# Side-chain choices in a nanobody against a DUF4936 protein

The target was a DUF4936 domain-containing protein from Rhodocyclales, and the sequence used may represent one domain of it. The binding site spanned a helix, neighbouring strands and nearby loop residues.

Target sequence: MTSTPVLGLYIYYRLRADLDADIAHASVRAMQAALERATGIAGRLLQRADDASTWMEIYEGVTEHAAFMHALERETAAHQLADVLASGSVRHLECFMEKR

The binder was a nanobody of 125 residues, numbered sequentially along the chain rather than by an antibody scheme.

Starting sequence: AVQLQASGGGFVQPGGSLRLSCAASGFRFSLFSMGWFRQAPGKEREFVSAISWLEGTTYYADSVKGRFTISRDNSKNTVYLQMNSLRAEDTATYYCAATFWADLGLRTKEQYQYWGQGTQVTVSS

Here is the predicted structure of the unmutated complex.
């Protein structure tokens, strides 16, 4: 293990229209809080400027890749975040490395 | 740039075998789960098999269990699909795909970030 690139993870999805957005917001923030306790990585939560039903979670500075992904998947399941998604939507993931 | 190059397709008689390979470049292969999907003409792309990067857990569609085996060789940045006891209904273009998710949603094509161009498998007498 001679090099550990620093990763940014960008997760976006569409929310179900029949769920109160404040409830979805609380669920995502609770997951992010648990994830931060487990990993030290604070998450951000953004809303798409031209589509209020599309959100993006941002996690940056990730160097412990396996441990972070394990915790993220665990906390995502524990907080039932699949249940806030629109039918047919998934948690899309884009993964970026620091540009040198 | 991420590239996935699938190969090993061809024509085979029912009951025959083929081994597909998918060579990956442009990313840290050992940190990605790999999947195989297939698409027959006029049909939607469907899940075939996946292998997790974290603990090597394998996943199979019911239609291929016991006949297909997925494996990976991180030293060669390659995932394989051994296809035995082939049937006419296995005829399709086979695509390999990659995702950073360890185990979450590996059966779902929308969870995969990178896709190969595919290799044709034709099973006909």
């Amino acid at each position: 293990m001679t090099s550990t690139p620093v990763l940014g993870l960008y997760i976006y999805y569409r929310l179900r229209a029949d769920l109160d957005a404040d409830i979805a917001h609380a669920s995502v923030r609770a997951m992010q809080a648990a994830l931060e306790r487990a990993t030290g990585i604070a998450g951000r939560l953004l809303q798409r400027a031209d589509d209020a039903s599309t959100w993006m979670e941002i996690y940056e500075g990730v160097t412990e890749h396996a441990a972070f992904m394990h915790a993220l998947e665990r906390e995502t399941a524990a907080h039932q975040l699949a249940d806030v998604l629109a039918s047919g939507s998934v948690r899309h993931l884009e993964c970026f490395m620091e540009k040198r | 740039a991420v590239q996935l190059q699938a190969s090993g397709g061809g024509f085979v008689q029912p009951g025959g075998s083929l081994r597909l390979s998918c060579a990956a470049s442009g990313f840290r292969f050992s940190l990605f789960s790999m999947g195989w999907f297939r698409q027959a003409p006029g049909k939607e792309r469907e899940f075939v098999s996946a292998i997790s990067w974290l603990e090597g857990t394998t996943y199979y569609a019911d239609s291929v269990k016991g006949r297909f085996t997925i494996s990976r060789d991180n030293s060669k940045n390659t995932v394989y699909l051994q296809m035995n006891s082939l049937r006419a209904e296995d005829t399709a273009t086979y695509y390999c795909a990659a995702t950073f998710w360890a185990d979450l949603g590996l059966r779902t094509k929308e969870q995969y970030q990178y896709w190969g161009q595919g290799t044709q498998v034709t099973v006909s007498s």

All structures and changes in binding described here were computed, and none was measured.

In the starting model, the binder's CDR2 loop lay against target helix residues A66, M69 and H70, while CDR1 touched target P5 and H65. CDR3 bridged the helix and strands, reaching target E73, V90 and L93 among others. Each round mutated the parent sequence, meaning the best design so far, and was judged against it.

## CDR2 and the start of CDR3

Round 1 changed L to H at position 54 and Y to I at position 114, and predicted affinity decreased. Binder L54 had rested against target H70, whereas Y114 in CDR3 had no consistent partner. The variant could not be placed reliably on the target, and neither mutation could be blamed separately. Both were dropped.

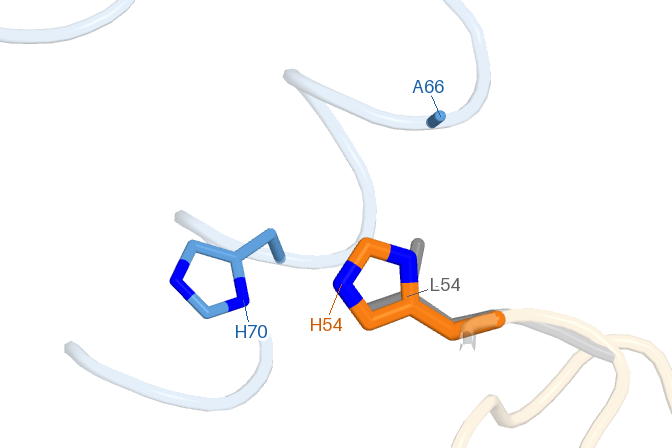
L to H at binder position 54, overlaid on the parent's pose near target A66 and H70, with the old side chain gray, the new one orange and target residues blue. Throughout, dashed lines are the polar contacts of just the one model drawn; the discussion ignores those that don't recur across predictions.

In round 2, F to A at position 100 produced a large predicted gain. The phenylalanine in CDR3 had touched target L7, L9, M69, L93 and C95, but alanine reached only L93. Binder L31 and W53 also lost their respective contacts with target H65 and A66, and binder Q113 moved its hydrogen bond from the backbone of target L93 to E94. The ring may have crowded the site and kept the loop from settling, which would explain why touching less of the target was favorable. This variant became the parent sequence.

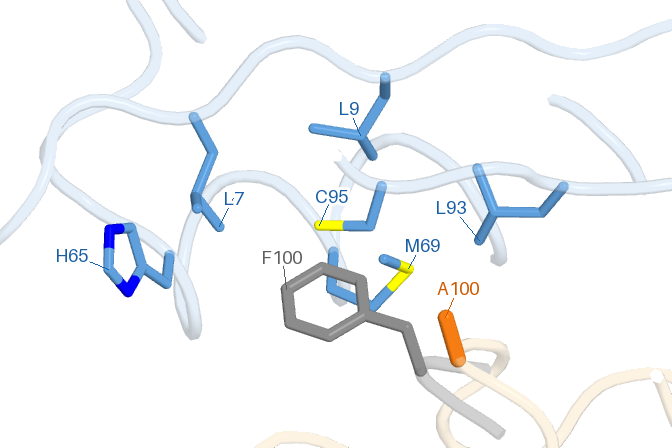
F to A at binder position 100, with target L7, L9, H65, M69, L93 and C95.

Round 3, L to Y at position 54, gave a poorer predicted binder. Leucine had contacted both A66 and H70 on the target helix, and tyrosine kept only H70. Binder W53 regained target A66 and binder Q113 regained its bond to the target L93 backbone, but these did not compensate. An aromatic ring probably fitted this spot less well, and leucine stayed.

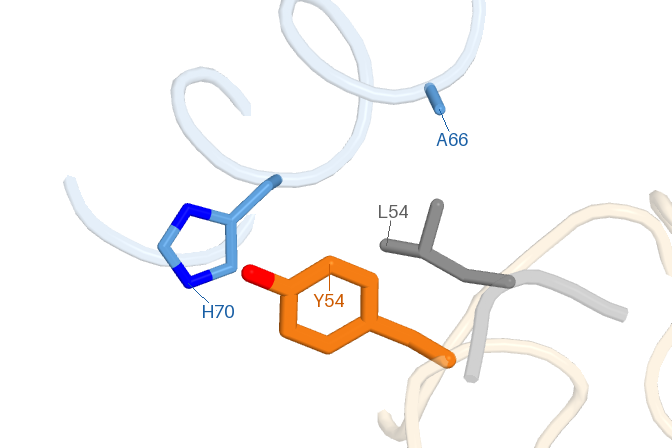
L to Y at binder position 54, beside target A66 and H70.

Round 4 combined W to L at position 53 with A to N at position 102, and predicted binding was greatly reduced. In the parent sequence, W53 lay against target M69 and the backbone of A102 formed a hydrogen bond with target E73. No dependable pose emerged for the variant, which was discarded. Either the loss of the broad ring or the added bulk beside the helix could have been responsible.

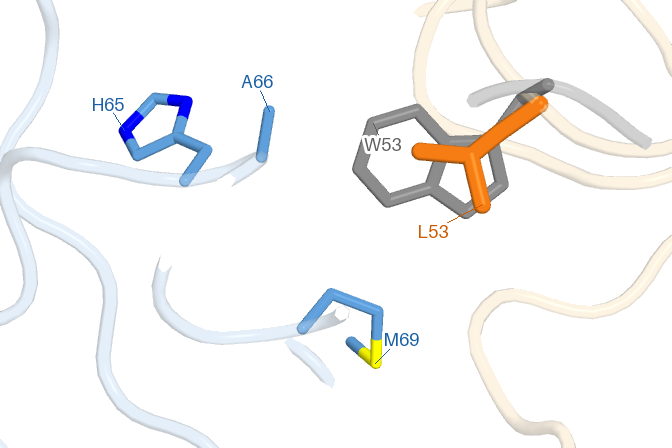
W to L at binder position 53, overlaid on the parent's pose near target H65, A66 and M69.

For round 5, E to L at position 55, the predicted effect was strongly negative. This CDR2 glutamate had formed a hydrogen bond with target H70, which a leucine side chain cannot do. The variant's placement was uncertain, so a preference for a polar or acidic group here was only an inference. Glutamate was retained.

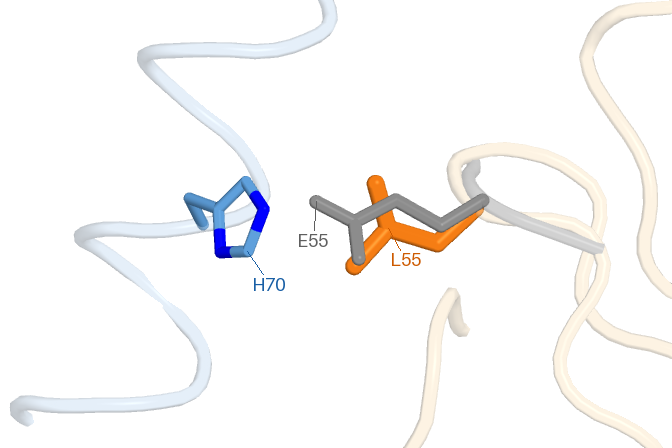
E to L at binder position 55, overlaid on the parent's pose beside target H70.

## CDR3 along the target strands

Round 6 changed Q to L at position 113 and left predicted binding essentially unchanged. Glutamine had formed a hydrogen bond with target E94, and leucine leaned against the same residue instead. That bond was apparently replaceable by a packing contact, but with no advantage the parent sequence stood.

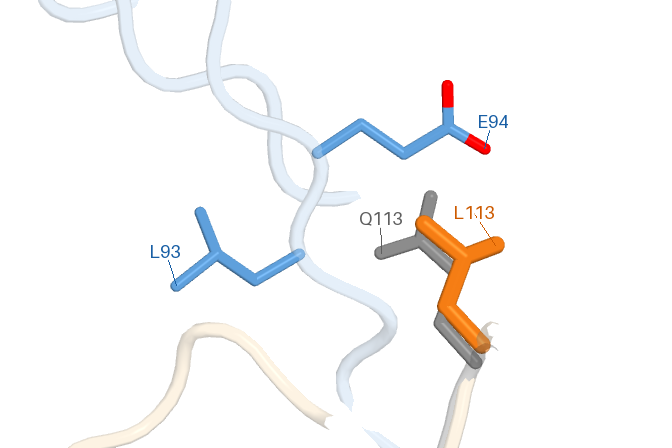
Q to L at binder position 113, with target L93 and E94.

Q to Y at position 113, in round 7, brought a predicted loss and was not kept. Tyrosine gave up the bond to target E94 and found no lasting contact in its place. Taken with the leucine result, this suggested that the position accepted different chemistries provided the side chain could lie against the strand.

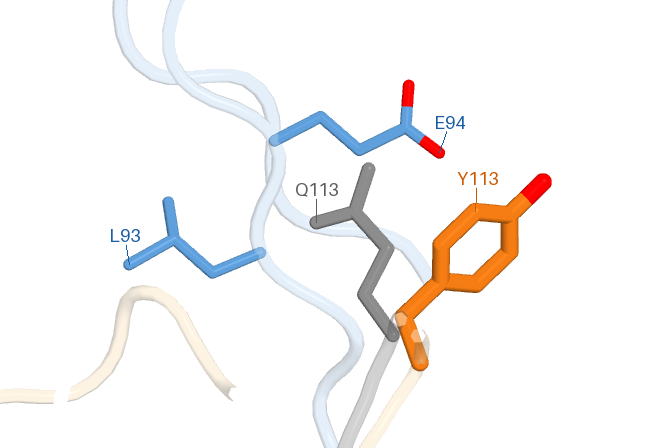
Q to Y at binder position 113, with target L93 and E94.

When round 8 changed W to F at position 101, predicted affinity decreased sharply. The tryptophan had reached across target I11, M69, L72, E73, R91 and L93 and formed a hydrogen bond with the R91 backbone. Phenylalanine is smaller and lacks the ring NH that can donate such a bond. The variant had no reliable pose, which suggested that an aromatic ring alone was insufficient, and tryptophan remained.

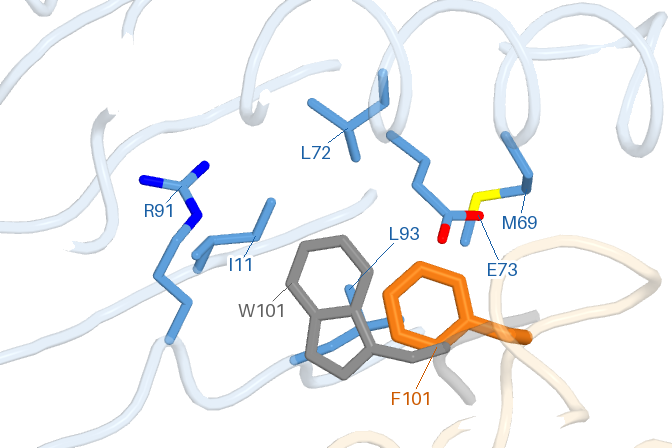
W to F at binder position 101, among target I11, M69, L72, E73, R91 and L93.

Round 9 paired R to I at position 28 with Q to Y at position 111, and the predicted effect was about neutral. In CDR1, isoleucine touched target M97 as arginine had. In CDR3, tyrosine kept glutamine's contact with target V90 and extended to R91. The pair was tolerated, although opposing effects could have cancelled, and it was not carried forward.

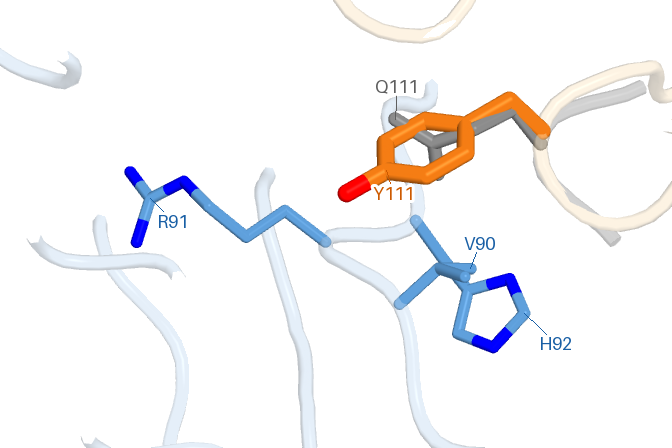
Q to Y at binder position 111, near target V90, R91 and H92.

## The face of the target helix

In round 10, W to L at position 53 and T to N at position 108 together caused a large predicted loss. Binder W53 had packed against target M69, while T108 only grazed target V90. The variant could not be positioned with confidence and was set aside. Two poor variants now shared leucine at position 53, which pointed to a role for the tryptophan, though that mutation was never tested alone.

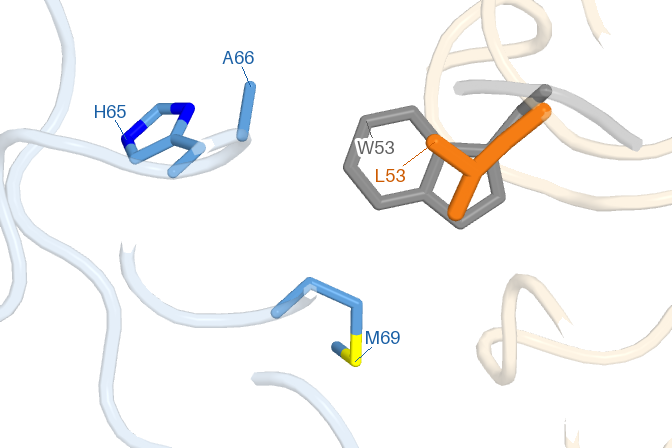
W to L at binder position 53, superimposed on the parent's pose with target H65, A66 and M69.

Round 11 changed A to V at position 102 and yielded a much poorer predicted binder. Valine preserved the backbone hydrogen bond to target E73 and also pressed against that residue. Elsewhere, binder W53 gained contact with target A66, and binder E110 and Q111 gained hydrogen bonds to target H92 and R91, respectively. These contacts did not explain the loss. The branched side chain may have strained the loop, and alanine was kept.

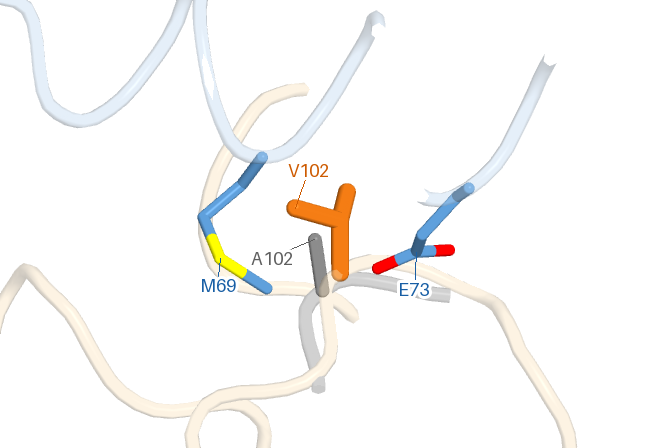
A to V at binder position 102, beside target M69 and E73.

With L to T at position 54 in round 12, predicted affinity increased. Threonine maintained leucine's contacts with target A66 and H70 and added a hydrogen bond to H70. Its neighbour, binder W53, now reached target H65 and A66 as well. A compact side chain with a hydroxyl group seemed to suit the histidine better than leucine or a bulky ring, perhaps also letting CDR2 sit closer to the helix. T54 joined A100 in the parent sequence.

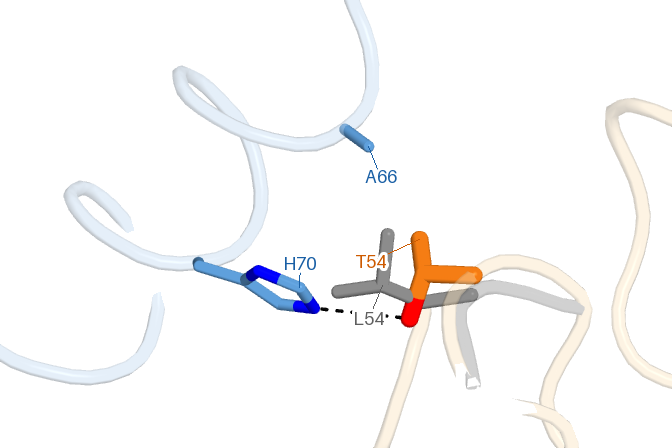
L to T at binder position 54, beside target A66 and H70.

## The two ends of CDR3

Round 13 introduced A to F at position 100 and Q to I at position 111, with a strongly negative predicted effect. Binder A100 had touched target L93 and binder Q111 had touched target V90, but the variant had no trustworthy pose and was dropped. Round 2 made the returning phenylalanine the likelier cause, although isoleucine could have contributed.

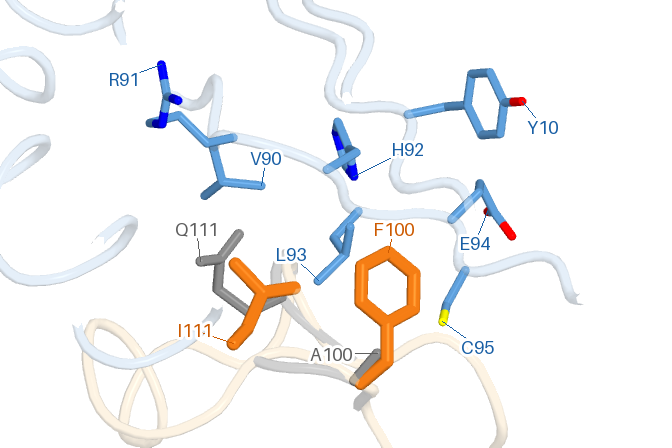
A to F at binder position 100 and Q to I at position 111, overlaid on the parent's pose near target Y10 and V90 through C95.

After A to G at position 100 in round 14, predicted binding was about the same. Alanine's contact with target L93 gave way to only glancing contact with M69 and L93. The methyl group thus appeared to contribute little, supporting the view that the benefit in round 2 came from removing bulk. The parent sequence kept alanine.

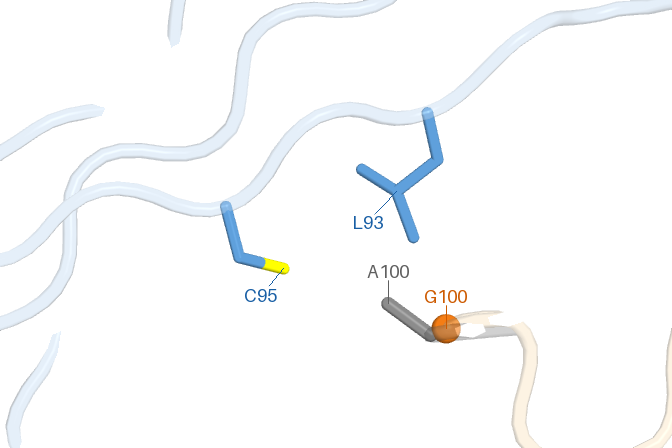
A to G at binder position 100, with target L93 and C95.

Round 15 changed Q to V at position 111 and Q to N at position 113, and predicted binding was improved. Valine took over the contact with target V90, pairing two nonpolar side chains. Binder Q113 in this parent bonded to the backbone of target L93, whereas the shorter asparagine bonded to both that backbone and target E94. Either change could have helped, and no variant separated them. Both entered the parent sequence.

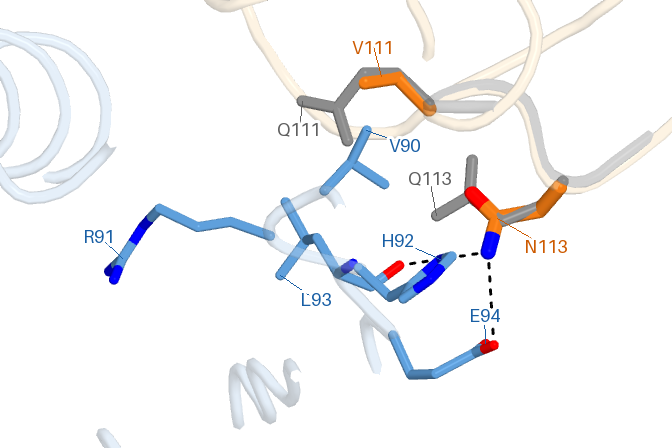
Q to V at binder position 111 and Q to N at position 113, along target V90 through E94.

## Contacts across the three binding loops

R to G at position 28, in round 16, led to a large predicted loss. Arginine had lain against target M97, but glycine made no stable contact, and binder L31 also lost touch with target L7. Since isoleucine had been tolerated in round 9, the charge probably mattered less than having a side chain to pack there. Glycine's flexibility may also have loosened CDR1. Arginine stayed.

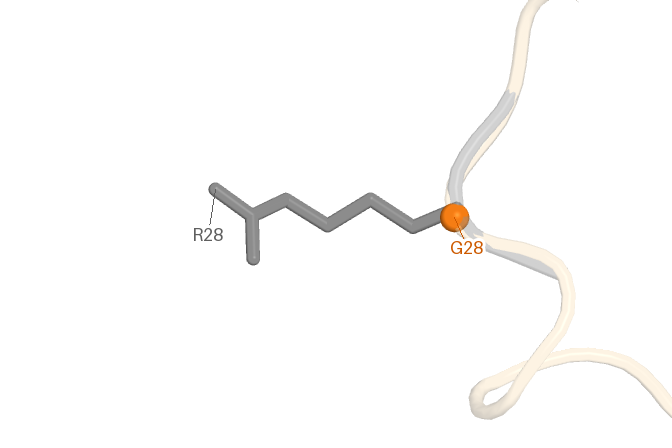
R to G at binder position 28, with the parent overlaid on the variant's pose and no target residue near enough to be drawn.

Round 17 changed A to R at position 102, and predicted affinity decreased steeply. Alanine had bonded through its backbone to target E73, while the arginine variant could not be placed reliably and was rejected. A positive charge near glutamate can be favorable, yet every larger residue tried here, including asparagine in a double mutant, fared badly. The close approach of the backbone probably left little room for a side chain.

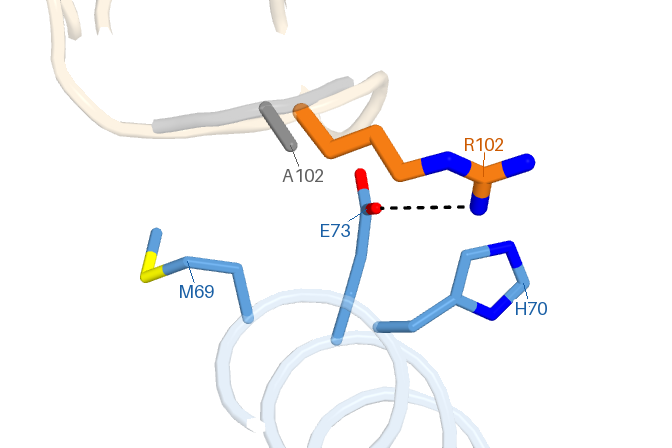
A to R at binder position 102, near target M69, H70 and E73.

In round 18, E to D at position 55 made no appreciable difference to predicted binding. Glutamate rested against target H70 in this parent, and the shorter aspartate only brushed it. Set beside the loss with leucine, this suggested that acidic or polar character mattered more than a particular contact. The parent sequence was retained.

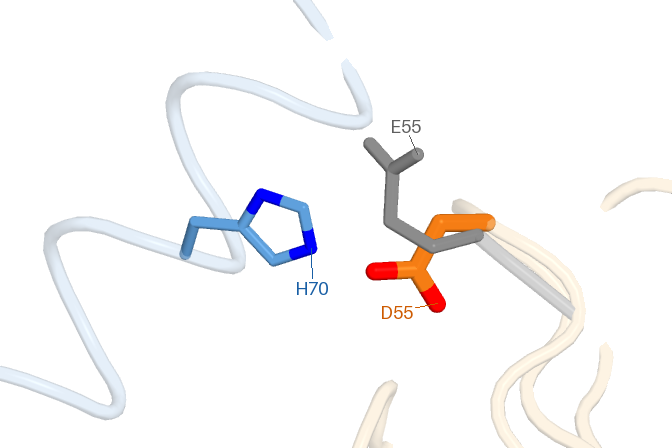
E to D at binder position 55, beside target H70.

## The interface as a whole

The best design was the variant from round 15, a far better predicted binder than the start, with a confidently modelled interface. It carried L to T at position 54, F to A at position 100, Q to V at position 111 and Q to N at position 113.

Final sequence: AVQLQASGGGFVQPGGSLRLSCAASGFRFSLFSMGWFRQAPGKEREFVSAISWTEGTTYYADSVKGRFTISRDNSKNTVYLQMNSLRAEDTATYYCAATAWADLGLRTKEVYNYWGQGTQVTVSS

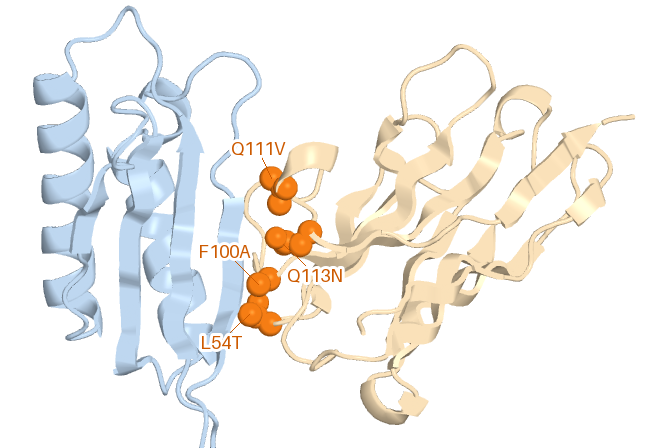
The whole final complex, with the target pale blue, the binder pale orange and side chains that differ from the start as orange spheres.

The predictions favored a binder built around W101, which spanned the target's helix and strands and bonded to the backbone of target R91. They favored small residues on either side of it: alanine or glycine at position 100 and alanine at 102. In this arrangement, the backbone of binder residues 102 to 104 formed hydrogen bonds with target E73, despite the nearby like charge of binder D103.

Against the target helix, the preferred binder residues were tryptophan at 53, a small hydrogen-bonding threonine at 54 and an acidic residue at 55. Along target V90 to E94, the preferred pair was valine at 111 and asparagine at 113. Binder position 28 appeared to need a side chain able to reach target M97.

The predictions argued against bulk at binder positions 100 and 102, tyrosine at 54 or 113, leucine at 55, glycine at 28 and phenylalanine at 101. They also disfavored leucine at 53, though only in double mutants. At this site, side chains that suited the available space seemed a better guide to predicted affinity than added contacts.